The target is thiol reductase thioredoxin from Alteribacter: MIKQNRRTVVFVHTAMCGTCRLAERFLTIVEPMFENVTVVKADISFFPALAGEHKIESVPCVLYFIDGNRVDRQYAVHSVSYLYDTFSRFTTAKEDHT

The starting antibody Fv, with its heavy chain (HC) and light chain (LC) each numbered sequentially: VH: QVQLQQPGAELVKPGASVKLSCKASGYNFAYSFMHWVKQRPGHGLEWIGEILPIRGKTNYNEKIQKKATLTADKSSSTAFMQLSSLTSEDSAVYYCARDDELLYLDVWGAGTTVTVSS VL: DILLTQSPAILSVSPGERVSFSCRASQSIESWLHWYQQRTNGSPRLLIKYATTLESGIPSRFSGSGSGTDFTLSINSVESEDIANYYCQQVFSDPLTFGSGTKLEIK

Backbone model:
């Protein structure tokens, strides 16, 4: 079930964060360009364990998972183009089993 | 050049509906947000909502009574706003405006003046 | 809802004078504020984005300053073509809101 070659992107954010609003808008544009990716949002104030587990030091932060394993972590969400490039690599890459 | 074309005026009867159009040119319509803004005579600007055409995703101003339904037709590069159950309070100029992903409105249509009159 | 209070409602100045428009937010919006110009019978025109950044094609006599709750639009030498209403807009939190506007008149 959790090993179904599922690609999940977790957008980690908080309230009252202008850069989080821009990052969310960029993700909203990019997500429909990739059919095999699920984007979910997580407010870090409700999920503090997530910060420790993935060493999240600031928001916005984007986590990339293949079959439940984190394969990337990204803070600098600069543009739609930047996210598109990341999603492209993410959807064509095989998971490292580390 | 980026342009947004809106019809100049619409005359409608109370209780009816009207569908306002905003035809975009000069940019990638599907991947930019389109906003709608109301301006009543003697009043300021009121944000109605936005749509992202590629997704059909809408976000409405939840602090005002919902009168508007936003849609977009990617093949004609046209955004639409349908206003329903019209009253005299809906008489206003309605603008469409482009937000090229960065949360500012850099291009505006000329506005459509809606007049609700018997 | 973030309320934007613009003052004064009307500014009357002579050509060539410096003028400043005030916009105050009901809570901190950092620098997520824009300024628009609307001439009589015209549509709004973006002047300043993110409190301080001049939009391309806007004359350099316009400038913006401030952050947090207090914001200022300035024209360092007013020209007759600057007769208009001026609106601030916040984009920090939904719903997006505009100030009530300040009308600039030339004596």
């Amino acid at each position: 079930m959790i090993k179904q070659n599922r690609r999940t992107v977790v957008f980690v954010h908080t309230a009252m964060c202008g850069t989080c609003r821009l990052a969310e808008r960029f993700l909203t544009i990019v997500e429909p360009m990739f059919e095999n990716v699920t984007v979910v949002k997580a407010d870090i104030s409700f999920f503090p364990a997530l910060a420790g587990e993935h060493k999240i030091e600031s928001v916005p932060c984007v986590l990339y998972f293949i079959d439940g394993n984190r394969v990337d972590r990204q803070y600098a969400v600069h543009s739609v183009s930047y996210l598109y490039d990341t999603f492209s690599r993410f959807t064509t890459a095989k998971e490292d089993h580390t | 050049q980026v342009q947004l074309q809106q019809p100049g005026a619409e005359l409608v009867k109370p209780g009816a509906s009207v569908k306002l159009s905003c035809k975009a040119s000069g940019y990638n319509f599907a991947y930019s947000f389109m906003h709608w803004v109301k301006q009543r005579p003697g009043h300021g600007l009121e944000w109605i909502g936005e749509i992202l055409p590629i997704r059909g995703k809408t976000n409405y101003n939840e602090k005002i009574q919902k009168k508007a339904t936003l849609t977009a037709d990617k093949s004609s590069s046209t955004a639409f706003m349908q206003l329903s159950s019209l009253t005299s309070e809906d008489s206003a100029v309605y603008y469409c405006a482009r937000d090229d992903e960065l949360l500012y409105l850099d291009v505006w249509g000329a506005g459509t003046t809606v007049t609700v009159s018997s | 809802d973030i309320l934007l209070t613009q003052s004064p409602a009307i500014l009357s100045v002579s050509p060539g004078e410096r003028v400043s428009f005030s916009c105050r937010a009901s809570q901190s919006i950092e620098s997520w504020l824009h300024w628009y110009q609307q001439r009589t019978n015209g549509s709004p025109r973006l002047l300043i984005k993110y409190a301080t950044t001049l939009e391309s094609g806007i004359p350099s006599r316009f400038s913006g300053s401030g952050s947090g709750t207090d914001f200022t639009l300035s024209i360092n030498s007013v020209e007759s073509e600057d007769i208009a209403n001026y609106y601030c807009q916040q984009v920090f939190s939904d719903p997006l809101t505009f100030g009530s506007g300040t009308k600039l008149e030339i004596k």

All structures and binding outcomes here come from prediction, not measurement.

## Mutant 1

Once HC F33L and HC L103N are introduced, binding is expected to fall sharply relative to the starting parent sequence. HC Phe33 in CDR-H1 rests against target Arg25 and Ile29, and HC Leu103 in CDR-H3 against target Leu22 and Arg25. The mutant has no reliable pose, perhaps because both mutations remove nonpolar surface from this helical patch.

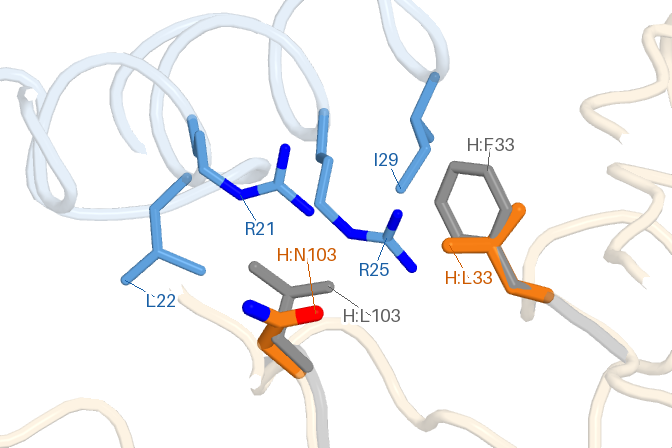
HC F33L and L103N overlaid on the parent pose near target Arg21, Leu22, Arg25 and Ile29, with old side chains gray, new ones orange and target residues blue. Here and below, any dashes link polar atoms that lie close in one sampled model; only those that persist from model to model count as bonds in the text.

## Mutant 2

Taken together, HC Y31M and HC E50W appear neutral for predicted binding, so the parent sequence stays. HC Met31 covers target Ile29 and Met33 as tyrosine did. In CDR-H2, HC Trp50 gives up the salt bridge to target Arg25, while HC Glu101 gains a backbone hydrogen bond to that arginine, which may compensate.

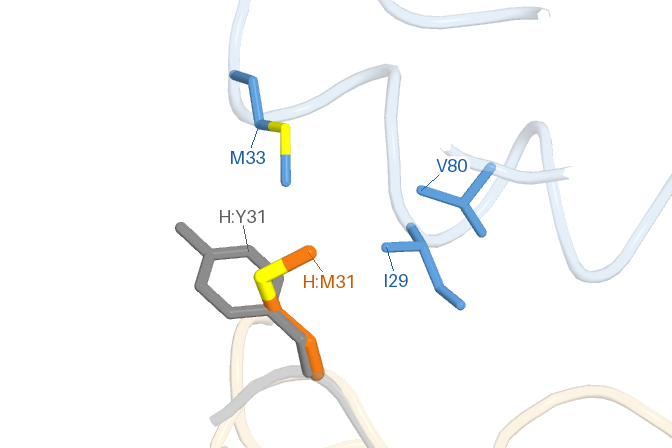
HC Y31M beside target Ile29, Met33 and Val80.

## Mutant 3

What HC P53A and HC E101D do, in the model, is leave binding about as it was, and neither is kept. HC position 53 makes no lasting target contact with either residue. In CDR-H3, the shorter HC Asp101 retains target Phe26 and trades Val80 for Ile29, apparently an even exchange.

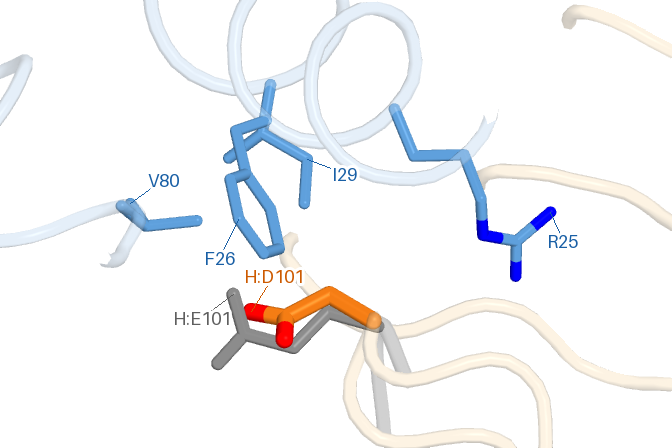
HC E101D among target Arg25, Phe26, Ile29 and Val80.

## Mutant 4

Due to HC D100V and HC L103W, the predicted interaction is reinforced, and this mutant becomes the parent sequence. HC Trp103 keeps leucine's contacts with target Leu22 and Arg25 and also reaches Arg21. A broad indole ring suits the long, flat-tipped side chains of arginines. HC Val100 only grazes target Ile29, but removing the uninvolved aspartate may also contribute.

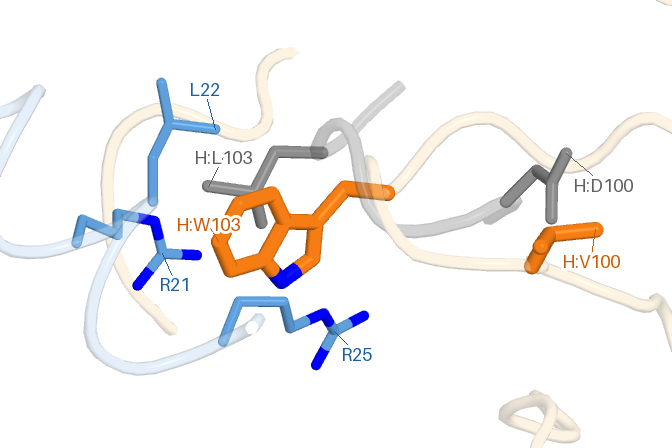
HC D100V and L103W with target Arg21, Leu22 and Arg25.

## Mutant 5

Carrying HC E101F and LC F92W, the binder is predicted to bind far less readily, and no dependable pose emerges. In the parent sequence, HC Glu101 lies against target Phe26 and Val80 and makes a backbone hydrogen bond to Arg25. LC Phe92 in CDR-L3 makes another to target Arg21. Bulkier rings could disturb either loop.

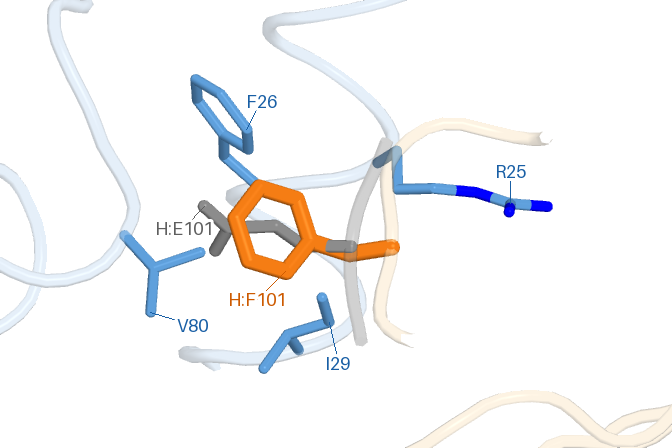
HC E101F near target Arg25, Phe26, Ile29 and Val80.

## Mutant 6

With HC F33E and LC W32R in place, binding is expected to drop steeply, leaving no credible pose. Both replace an interface ring with a charge. LC Trp32 in CDR-L1 covers target Gly18, Arg21 and Leu22, where an arginine might be repelled, and glutamate is probably a poor substitute for HC Phe33 against target Ile29.

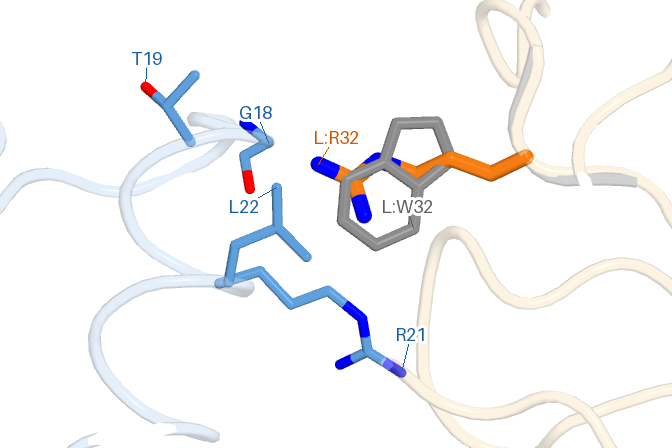
LC W32R overlaid on the parent pose near target Gly18, Thr19, Arg21 and Leu22.

## Mutant 7

As a pair, HC Y31W and HC L52V appear to make little difference to predicted binding and are not retained. HC Trp31 keeps target Met33 and adds Val80, while HC Val52 in CDR-H2 shifts from target Thr28 to Ile29. Gains elsewhere around target Val80 seem to be offset by lost contacts with Pro32 and Arg21.

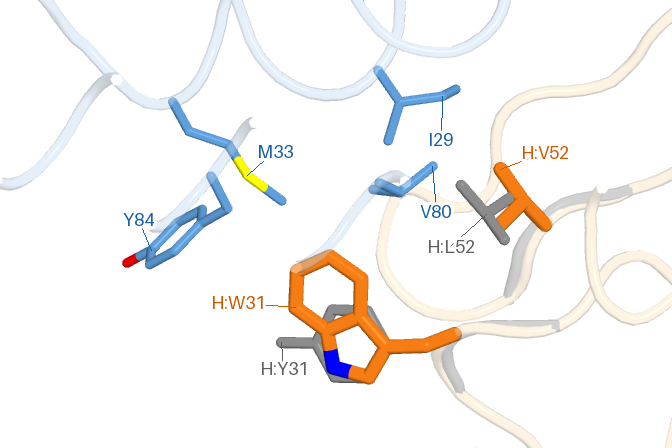
HC Y31W and L52V, with the parent overlaid on the mutant pose, near target Ile29, Met33, Val80 and Tyr84.

## Mutant 8

The modelled effect of HC L102H and LC D94P is to reduce binding. HC His102 in CDR-H3 keeps leucine's contact with target Phe26 and adds Leu22. However, LC Pro94 in CDR-L3 cannot form aspartate's salt bridge to target Arg21, and LC Trp32 also leaves that arginine. These losses plausibly outweigh the added packing.

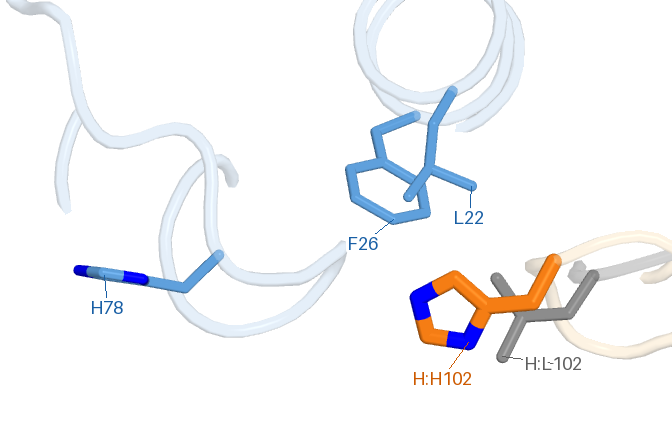
HC L102H beside target Leu22, Phe26 and His78.

## Mutant 9

Through HC L52A and LC V91S, the predicted interaction is undermined. HC Ala52 hardly reaches target Thr28, which leucine packed against. LC Ser91 preserves the hydrogen bond to target Arg21, as suits a backbone contact, but LC Trp32 loses target Gly18 and Arg21. Thinner packing on both sides is a possible cause.

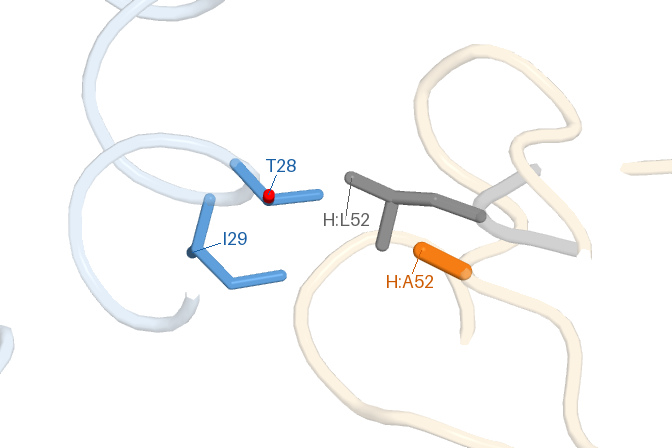
HC L52A beside target Thr28 and Ile29.

## Mutant 10

Given HC L52I and HC L102I, the binder is expected to bind less readily. HC Ile52 moves from target Thr28 to Ile29, and HC Ile102 adds target Leu22 to Phe26, while LC Trp32 loses target Arg21. Similar shifts accompanied the neutral mutant 7, so the contacts do not explain the decline.

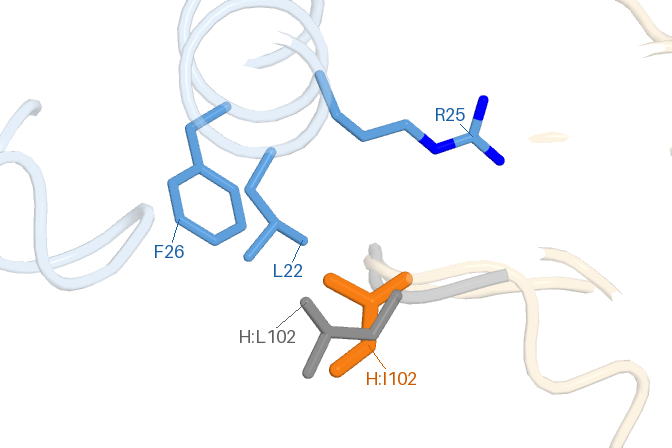
HC L102I beside target Leu22, Arg25 and Phe26.

## Mutant 11

Once HC F33W and LC D94T are made, predicted binding decreases greatly, and the complex has no trustworthy pose. Tryptophan may be too large for the place HC Phe33 fills against target Arg25 and Ile29. Threonine also removes the charge that pairs LC Asp94 with target Arg21, so either could be responsible.

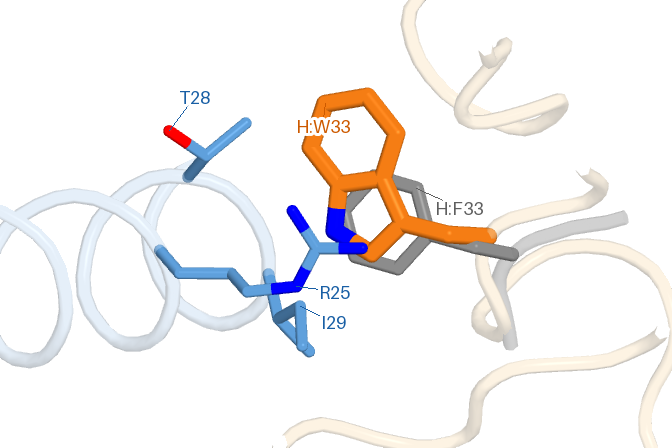
HC F33W near target Arg25, Thr28 and Ile29.

## Mutant 12

Taken together, HC F33Y and HC R55K appear to disfavor binding in the model. HC Tyr33 preserves the packing on target Arg25 and Ile29, and HC Lys55 in CDR-H2 keeps target Pro32 while adding a salt bridge to Glu31. Yet backbone hydrogen bonds from HC Glu101 to target Arg25 and from LC Phe92 to target Arg21 disappear, which may cost more than the bridge supplies.

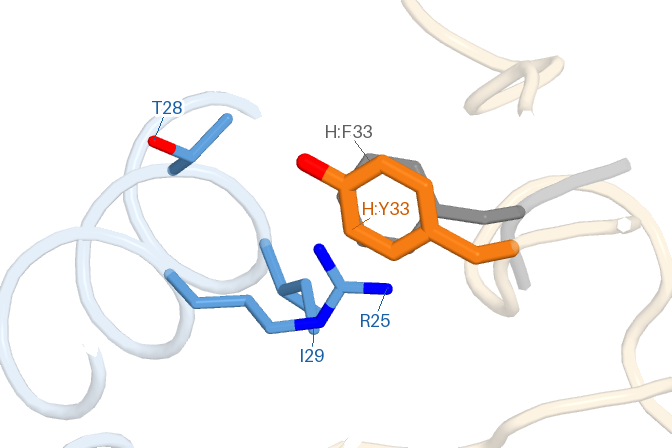
HC F33Y beside target Arg25, Thr28 and Ile29.

## Mutant 13

What HC Y31S and HC F33W do is greatly reduce predicted binding, with no convincing pose left. Serine is probably too small to cover target Met33 as HC Tyr31 does. HC Trp33 again accompanies a lost pose, now with a different partner, which strengthens the suspicion that it fits poorly.

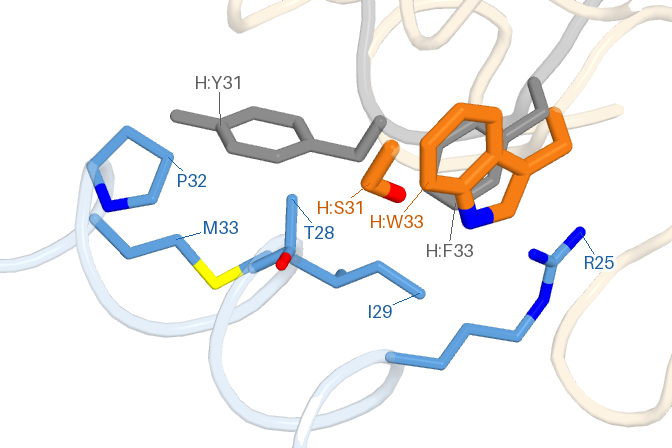
HC Y31S and F33W near target Arg25, Thr28, Ile29, Pro32 and Met33.

## Mutant 14

Due to HC F33L and HC L52F, the predicted interaction is severely weakened and its pose is uncertain. The pair removes the ring lying on target Arg25 and Ile29 and adds one where leucine meets target Thr28. Overall composition is unchanged, suggesting that the placement of the ring matters.

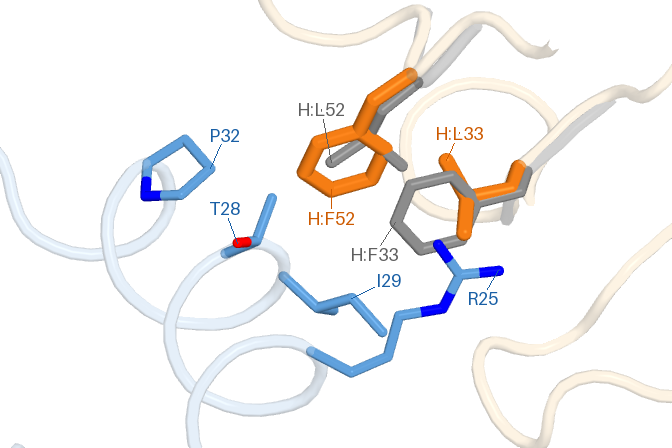
HC F33L and L52F overlaid on the parent pose near target Arg25, Thr28, Ile29 and Pro32.

## Mutant 15

Bearing HC F33E and LC Y50H, the binder is expected to bind much less readily, again without a settled pose. LC Tyr50 in CDR-L2 only brushes target Leu22, so losing HC Phe33 is the likelier cause. Glutamate could in principle pair with target Arg25, but offers little to Ile29.

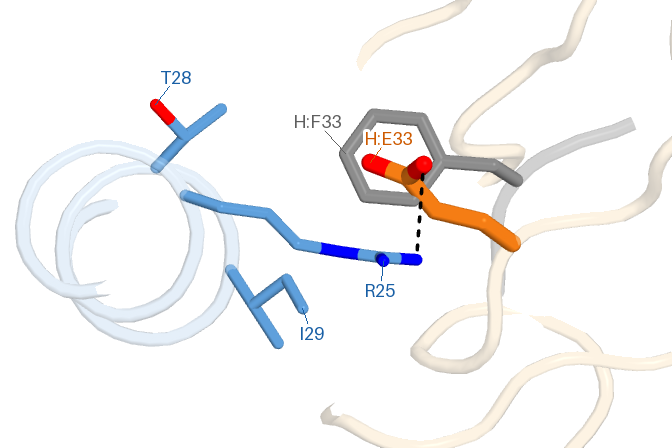
HC F33E near target Arg25, Thr28 and Ile29.

## Mutant 16

With HC Y31L and LC S93W, binding is expected to decrease sharply. HC Leu31 still meets target Met33. In CDR-L3, LC Trp93 lies against target Met16 and Arg21, where serine only skimmed the arginine. LC Trp32 loses target Arg21, but the contacts do not account for so large a drop.

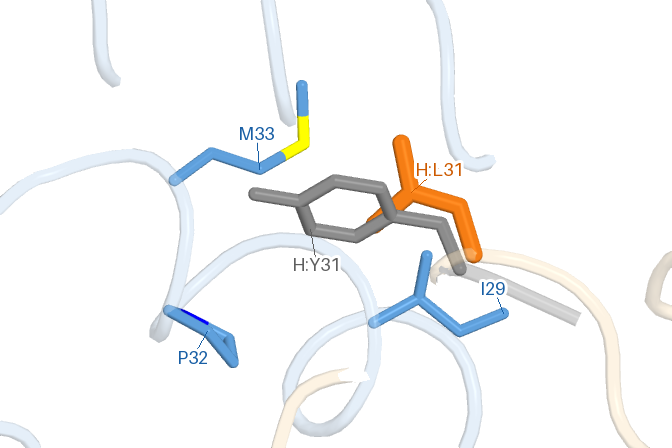
HC Y31L beside target Ile29, Pro32 and Met33.

## Mutant 17

In combination, HC W103E and LC W32F appear to favor predicted binding strongly, giving a new parent sequence. HC Glu103 gives up packing on target Arg21 and Leu22 but forms salt bridges with both Arg21 and Arg25, a natural match for this positive patch. The smaller LC Phe32 keeps target Gly18 and Leu22, and LC Phe92 regains Gly18. Either mutation could drive the gain.

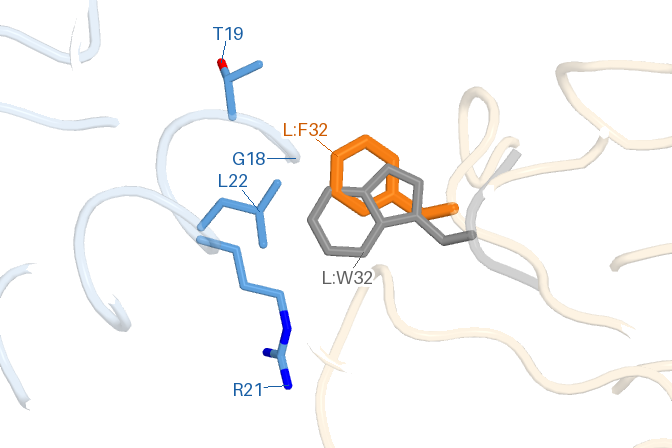
LC W32F beside target Gly18, Thr19, Arg21 and Leu22.

## Mutant 18

What HC L102F and HC E103W do, by prediction, is boost binding further, and both are kept. HC Phe102 brings an aromatic partner to target Phe26. HC Trp103 replaces the salt bridges with packing on target Arg21 and Arg25, which gain hydrogen bonds from the LC Phe92 backbone and HC His35, respectively. An acid at HC position 103 is thus apparently not essential.

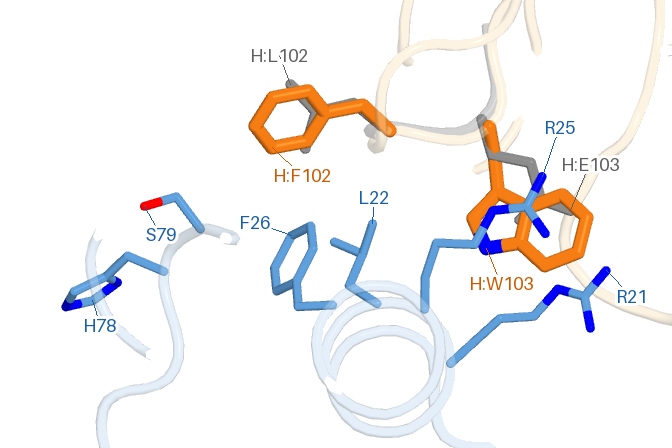
HC L102F and E103W among target Arg21, Leu22, Arg25, Phe26, His78 and Ser79.

## What the predictions favor

Mutant 18 is the best design overall, with much stronger predicted binding than the start. It carries HC D100V, HC L102F, HC L103W and LC W32F: VH: QVQLQQPGAELVKPGASVKLSCKASGYNFAYSFMHWVKQRPGHGLEWIGEILPIRGKTNYNEKIQKKATLTADKSSSTAFMQLSSLTSEDSAVYYCARDVEFWYLDVWGAGTTVTVSS VL: DILLTQSPAILSVSPGERVSFSCRASQSIESFLHWYQQRTNGSPRLLIKYATTLESGIPSRFSGSGSGTDFTLSINSVESEDIANYYCQQVFSDPLTFGSGTKLEIK

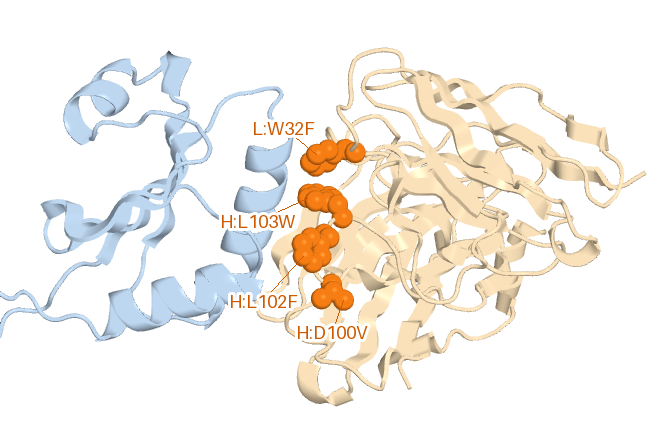
The final complex, with the target pale blue, the binder pale orange and side chains that differ from the start as orange spheres.

The predictions favor surrounding target Arg21 and Arg25 with both acids and rings. HC Glu50 and HC Asp99 pair with Arg25, LC Asp94 pairs with Arg21, and the backbone at LC positions 91 and 92 adds hydrogen bonds to Arg21. HC position 103 spans both arginines, with tryptophan or glutamate appearing in improved designs.

The nonpolar surface is best served by HC Phe33 on target Arg25 and Ile29, HC Phe102 on target Phe26, LC Phe32 on target Gly18 and Leu22, and HC Leu52 on target Thr28 and Ile29. HC position 31 accepts tyrosine, methionine or tryptophan against target Met33, and HC position 101 accepts either acid.

Because the mutations came in pairs, individual effects remain inferences. The predictions argue most consistently against replacing HC Phe33, and also against removing LC Asp94, putting arginine at LC position 32, or adding bulk at HC position 101 and LC positions 92 and 93.